# Designing a nanobody against a CENP-V/GFA domain protein

This site on a CENP-V/GFA domain-containing protein from leotiomyceta poses a mixed chemical problem. It consists mostly of loops where aromatic rings lie among charged groups, so a binder has to cover nonpolar surface while offering partners to the polar groups it takes out of water.

Target sequence: MPMLVHPLLLRPITPFLIYRPSLVGKSYSNIFTTTANTRTQTSGRKLDGSCQCGAVEFTLQSHTPVPYQLCACSICRKVGGYSGSVNLGGIAESLQILKGKDAIKKYKAIKDRGKPNESMCSSERSFCSNCSTMLWLWDNHFPELVHPFASAIDTDLPVPDEMVCILEDSKPAWVRWPEGKKTVYKQYGDSLEGWHKKKGLFVD

Starting nanobody (VHH): DVQLQASGGGSVQAGGSLRLSCVASQNTGDFYFVGWYRQVPGSQRERVALIIGSAIFYAGSVEGRFTISRDNAKNSIYLQMNNLKPEDSAVYYCPAYDGRGYWGQGTQVTVSS

A model of the two together, with the target as the first chain:
Amino acid sequence: MPMLVHPLLLRPITPFLIYRPSLVGKSYSNIFTTTANTRTQTSGRKLDGSCQCGAVEFTLQSHTPVPYQLCACSICRKVGGYSGSVNLGGIAESLQILKGKDAIKKYKAIKDRGKPNESMCSSERSFCSNCSTMLWLWDNHFPELVHPFASAIDTDLPVPDEMVCILEDSKPAWVRWPEGKKTVYKQYGDSLEGWHKKKGLFVD
Amino acid sequence: DVQLQASGGGSVQAGGSLRLSCVASQNTGDFYFVGWYRQVPGSQRERVALIIGSAIFYAGSVEGRFTISRDNAKNSIYLQMNNLKPEDSAVYYCPAYDGRGYWGQGTQVTVSS
Repeated sequence: MPMLVHPLLLRPITPFLIYRPSLVGKSYSNIFTTTANTRTQTSGRKLDGSCQCGAVEFTLQSHTPVPYQLCACSICRKVGGYSGSVNLGGIAESLQILKGKDAIKKYKAIKDRGKPNESMCSSERSFCSNCSTMLWLWDNHFPELVHPFASAIDTDLPVPDEMVCILEDSKPAWVRWPEGKKTVYKQYGDSLEGWHKKKGLFVD
Repeated sequence: DVQLQASGGGSVQAGGSLRLSCVASQNTGDFYFVGWYRQVPGSQRERVALIIGSAIFYAGSVEGRFTISRDNAKNSIYLQMNNLKPEDSAVYYCPAYDGRGYWGQGTQVTVSS
């Protein structure tokens, strides 16, 4: 089952980024170039992450860093352990692999394994090939976003006042939801951006 | 097996309207998103409108002219397209997504000037 992927705003991805050099001088072009790159790396909150063995280190910027949503689908439990996975939202363009790029492998999960309608998910899970740490999830339906696993993030994350628990229809009875205030969905709830904005927690 | 079938396309002059329909083989609430994409031959599919949870998102090029809606009792999603422009000409698809994309056959919309 997918960890939820959300476009920040639905708009076409332009294949051509246009900033024009100044016809009079280069300061105009430098300003636009500097501002665009600076805004990509300064929008949202910087998150640092790593794998357990230390072979992989990365950074990204996040508008949606609160680790509030727990997915208990069978895929998330097989990759995330007992109760599933928590993913954050991130800006795909801001992702920088500082160390261990060659150690990163990708995996596409198999949905409905062993059934007639079996097929691969479109989402890719990147993991450290040395220690198996799941790092982030990416899906071509939302190419502008990347979804790091909260478990791979070293930066102190905000503590949510409540949890959202999704894919209860896929949760076995021996898995218990976290205690405290929560909203439980049989399938899916709101997007990460929608939830953060509703709570006033979206980071500009 | 999930099936989605788009219909209601056709030819219309610029400024006209069309209403597209999509019938799913199951409740549309079972998916993370349902919506409308469009594709011009030789180009990648582009998002037009999505329903995600309680929220609706539109591409900037169609906002204010197109309206997506859902009828859960009929497992159906609709796209009302008003003030159509030649650049809206495309094959329109109504995918659903739950970690996999489910795509049916599209419906052709042709807007002539």

Numbering is sequential along each chain and follows no antibody scheme. The structures are computed, so every effect on binding is a prediction and none is a measurement. Each mutant is made from and compared with the template, the best design so far.

## 1. Ala59 to Val and Arg100 to Leu

Changing Ala59 to Val in CDR2 and Arg100 to Leu in CDR3 is predicted to be strongly deleterious. Ala59 has no steady contact, but Arg100 forms a salt bridge with target Asp112 and hydrogen bonds with Ser119 and the Asn117 backbone. Leucine can do neither, and the mutant cannot be placed reliably. The lost arginine is the likelier cause, though not isolated here.

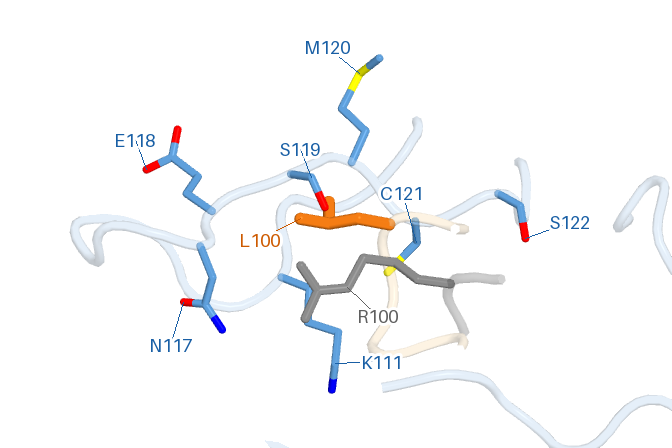
Arg100 to Leu, overlaid on the template pose, with the old side chain gray, the new one orange and target residues including Lys111, Asn117 and Ser119 blue. The close-ups each come from a single predicted structure, whose polar contacts are dashed; the text follows the consensus of the predictions, so the two can differ.

## 2. Asp98 to Gly

With Asp98 to Gly in CDR3, the mutant scores far below the template. The aspartate pairs with target Lys111 and rests against Tyr188. No convincing binding arrangement remains, plausibly because glycine removes the charge and loosens the loop.

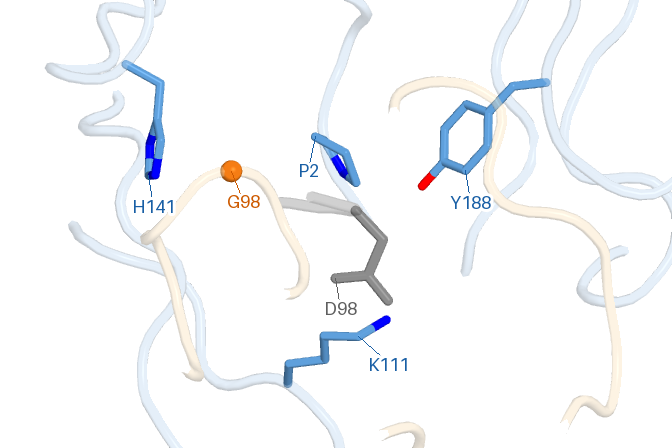
Asp98 to Gly, overlaid near target Lys111 and Tyr188.

## 3. Asp98 to Val and Arg100 to Leu

Combining Asp98 to Val with Arg100 to Leu makes the modelled interaction much weaker. These nonpolar side chains cannot keep the salt bridges to target Lys111 and Asp112, which may explain why the binder's position becomes uncertain.

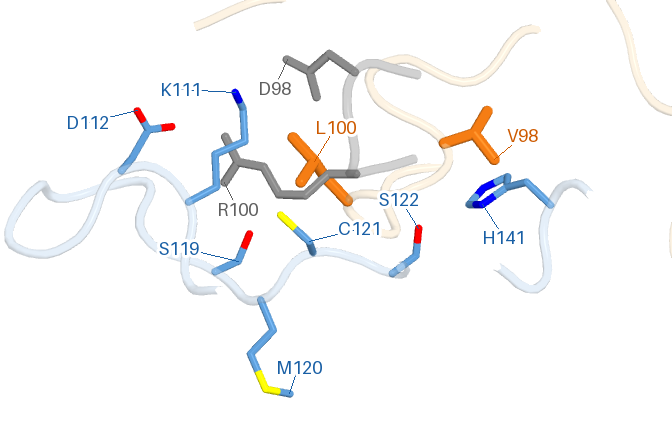
Asp98 to Val and Arg100 to Leu, overlaid near target Lys111 and Asp112.

## 4. Phe57 to His and Tyr97 to Pro

Phe57 to His in CDR2 with Tyr97 to Pro in CDR3 is far inferior by the score. In the template, Phe57 contacts target His6, while Tyr97 meets target Pro2 and His141 and hydrogen-bonds to Asp139. Proline lacks the hydroxyl and constrains the backbone, but either change could account for the unresolved docking.

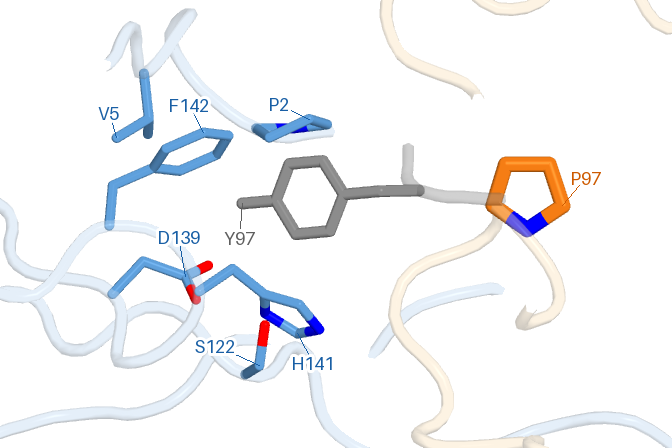
Tyr97 to Pro, overlaid near target Pro2, Asp139 and His141.

## 5. Gly29 to Thr

Gly29 to Thr in CDR1 is predicted to be neutral. Although the pose shifts, both residues only graze target Gln187, suggesting that the added side chain has little to engage. The template keeps glycine.

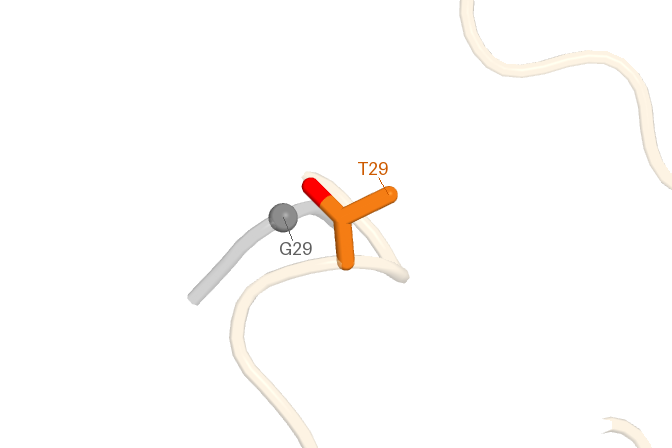
Gly29 to Thr, with no target residue close enough to draw.

## 6. Tyr97 to Asp

Tyr97 to Asp is predicted to destabilize the complex greatly. It removes the ring lying against target His141 and would put a negative charge near Asp139, formerly a hydrogen-bond partner. Lost packing and repulsion could both explain why no dependable pose emerges.

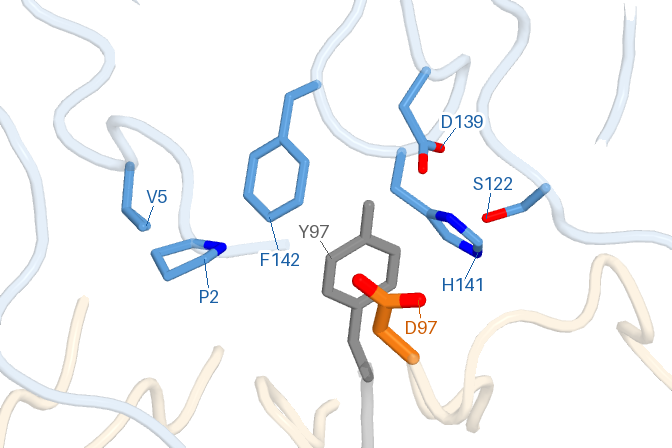
Tyr97 to Asp, near target Asp139, His141 and Phe142.

## 7. Asp30 to Ser and Phe31 to Trp

The CDR1 mutant carrying Asp30 to Ser and Phe31 to Trp scores far below the template. Both original residues merely brush target Tyr188, and Asp30 also skims target Gln187. Such light contacts do not explain why the binder loses its defined placement.

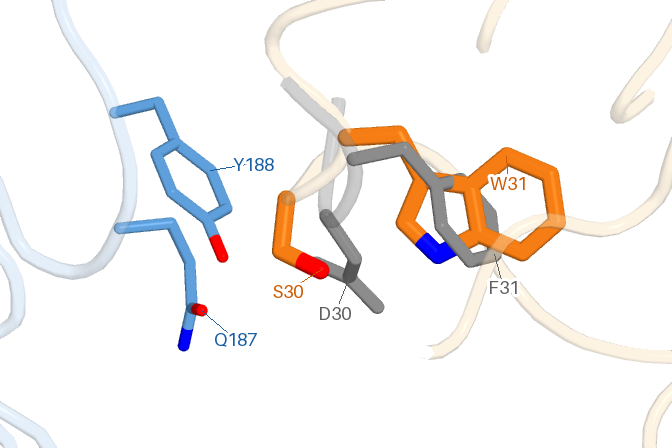
Asp30 to Ser and Phe31 to Trp, overlaid near target Gln187 and Tyr188.

## 8. Ile52 to Asn

After Ile52 to Asn in CDR2, the modelled interaction gets much weaker. Isoleucine sits against target Ser191, whereas the mutant has no trustworthy pose. A polar amide probably fills this space less well and costs more to bury.

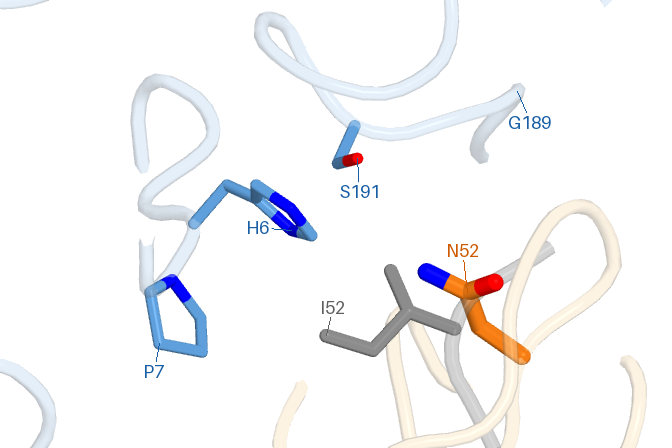
Ile52 to Asn, overlaid near target Gly189 and Ser191.

## 9. Ser54 to Glu

Ser54 to Glu in CDR2 is predicted to be highly deleterious. Serine hydrogen-bonds to target Asp190 through both backbone and side chain. Glutamate would bring a longer, negative group to that carboxylate, a likely reason the binder no longer settles clearly on the site.

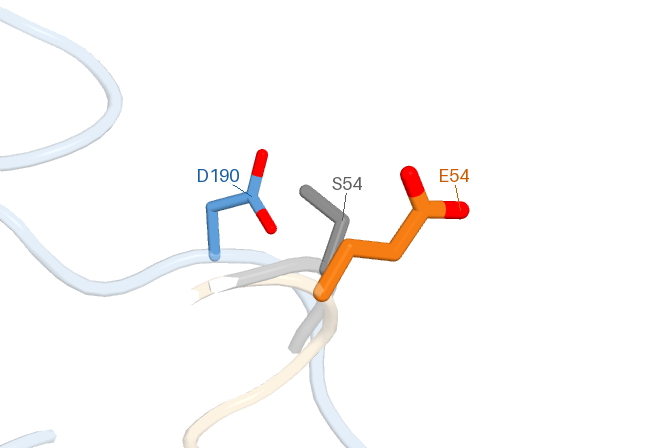
Ser54 to Glu, overlaid near target Asp190.

## 10. Leu50 to Ile and Asp98 to Asn

Leu50 to Ile in CDR2 plus Asp98 to Asn is markedly inferior by the score. Leu50 lies against target Phe142, and Asp98 pairs with target Lys111. Both changes preserve size, yet the pose becomes unreliable. Every replacement of Asp98 so far removes its charge, which suggests that the salt bridge matters, though altered branching at position 50 may contribute.

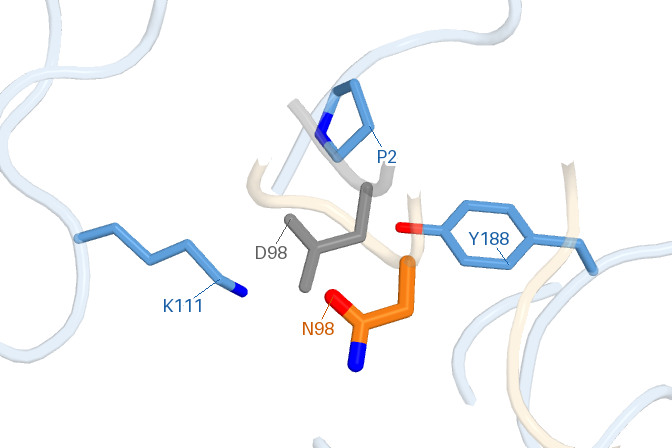
Asp98 to Asn, overlaid near target Lys111 and Tyr188.

## 11. Phe57 to Tyr

Phe57 to Tyr is predicted to stabilize the complex. The pose shifts, and the residue trades its contact with target His6 for a hydrogen bond to Ser191. The gain plausibly comes from adding a hydroxyl while retaining the ring. This mutant becomes the template.

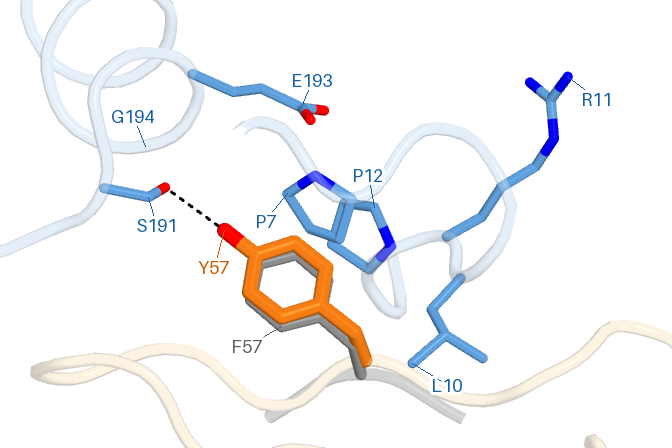
Phe57 to Tyr, near target Leu10, Ser191 and Glu193.

## 12. Gly29 to Ser and Tyr58 to Trp

Gly29 to Ser with Tyr58 to Trp scores above the template. In CDR2, Tyr58 has no steady partner, but the larger tryptophan reaches target Ser29 as the pose shifts. The binder's own Ser29 only grazes target Gln187, as glycine does. The contacts point toward tryptophan, but neither change is tested alone. Both enter the template.

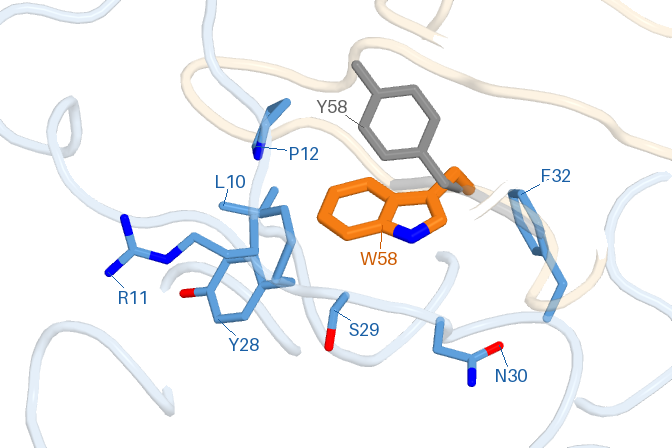
Tyr58 to Trp, with the old binder overlaid on the new pose, near target Tyr28, Ser29 and Phe32.

## 13. Tyr97 to Ala

With Tyr97 to Ala, the modelled interaction gets far weaker. A methyl group cannot replace the packing against target His141 or the hydrogen bond to Asp139, and the binding arrangement is left uncertain. Since alanine adds no charge, losing tyrosine itself seems sufficient, consistent with the proline and aspartate mutants.

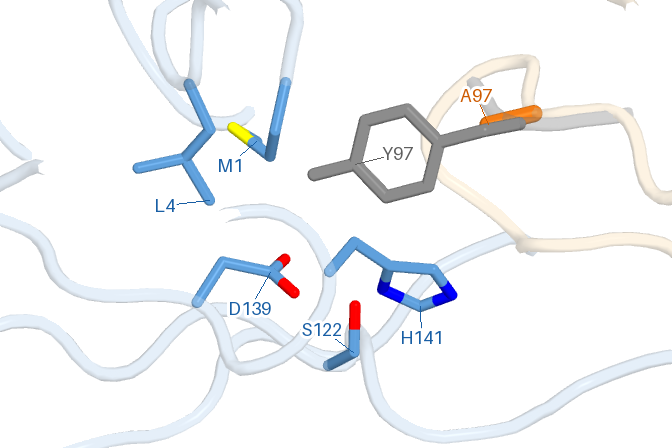
Tyr97 to Ala, overlaid near target Asp139 and His141.

## 14. Tyr57 to Glu and Gly99 to Lys

Tyr57 to Glu together with Gly99 to Lys in CDR3 is predicted to destabilize the complex severely. In a shifted pose, Glu57 keeps the hydrogen bond to target Ser191, but loses the ring's contacts with Leu10 and Phe32 and approaches the like-charged Glu193. Lys99 retains the backbone pairing with target Ser122, gains packing against Cys73, Ile75, Lys111 and Cys121, and hydrogen-bonds to Tyr188.

Nearby, binder Asp98 now bonds to target Tyr188 through its side chain instead of its backbone, and target Lys111 loses contact with binder Arg100 while bonding to binder Tyr102. The lost ring and acidic repulsion may outweigh the new contacts, but the two changes cannot be separated.

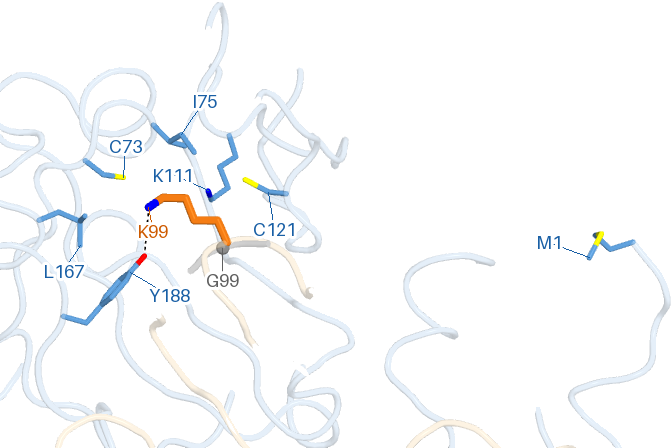
Gly99 to Lys, near target Cys73, Ile75, Lys111, Cys121 and Tyr188.

## 15. Gly53 to Val

Gly53 to Val in CDR2 is far inferior by the score. Glycine lightly touches target Gly189 and Asp190, and the valine mutant cannot be positioned with confidence. A branched side chain may crowd this approach or distort the loop carrying binder Ser54.

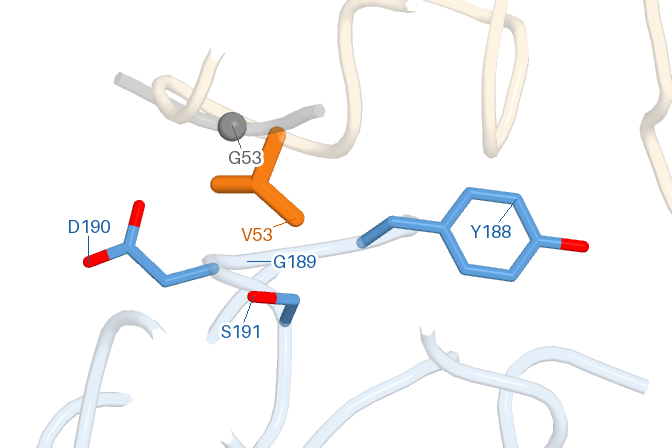
Gly53 to Val, overlaid near target Gly189 and Asp190.

## 16. Phe33 to Ile and Ala55 to Tyr

Phe33 to Ile in CDR1 with Ala55 to Tyr in CDR2 scores far below the template. Isoleucine keeps contact with target Phe142 but loses His141. Where alanine only brushes target Tyr28, tyrosine lies against Asp190 and Gly194 and hydrogen-bonds to the latter's backbone.

The pose shifts, and despite some gains elsewhere, binder Tyr32 leaves target Phe142 and Ser191, while binder Asp98 loses its backbone bond to target Tyr188. Disturbed aromatic packing is a plausible cause, and either change could drive it.

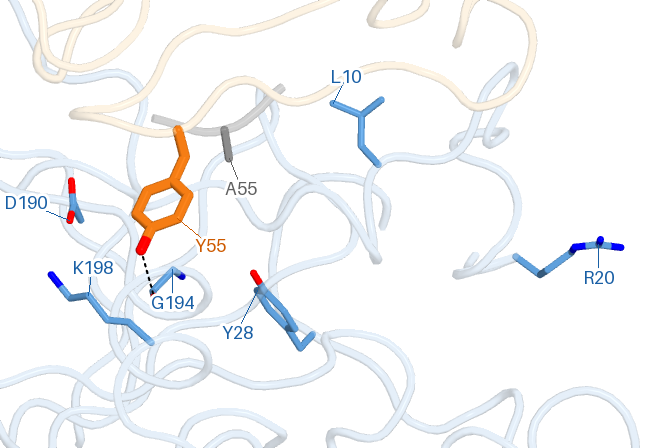
Ala55 to Tyr, near target Tyr28, Asp190 and Gly194.

## What this target wants from a binder

The best design is mutant 12, which carries Gly29 to Ser, Phe57 to Tyr and Tyr58 to Trp and scores far above the starting nanobody, with a confidently modelled interface.

Final sequence: DVQLQASGGGSVQAGGSLRLSCVASQNTSDFYFVGWYRQVPGSQRERVALIIGSAIYWAGSVEGRFTISRDNAKNSIYLQMNNLKPEDSAVYYCPAYDGRGYWGQGTQVTVSS

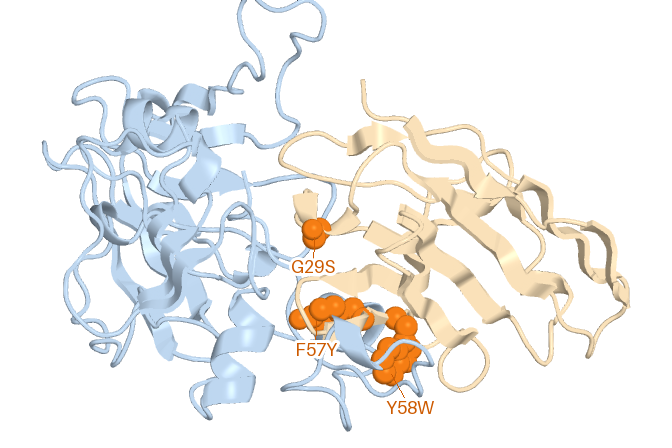
The final complex, with the target pale blue, the binder pale orange and side chains that differ from the start as orange spheres.

In CDR3, the predictions favor Tyr97 against target Asp139 and His141, with acidic Asp98 and basic Arg100 matched to target Lys111 and Asp112. Between them, the backbone of Gly99 pairs with target Ser122. Around target Phe142, the favored design places aromatic or aliphatic side chains at binder positions 32, 33, 50 and 52, while framework Arg47 pairs with target Glu144.

In CDR2, the models prefer small Gly53 and hydrogen-bonding Ser54 beside target Asp190, a tyrosine at 57 that reaches target Ser191, and possibly a large aromatic at 58. Binder position 29 appears to tolerate small polar residues.

The predictions argue against removing the CDR3 charges or Tyr97, making position 52 polar, enlarging Gly53, or placing acids near target Asp139, Asp190 or Glu193. They also give little reason to pursue extra contacts at the expense of the existing ones.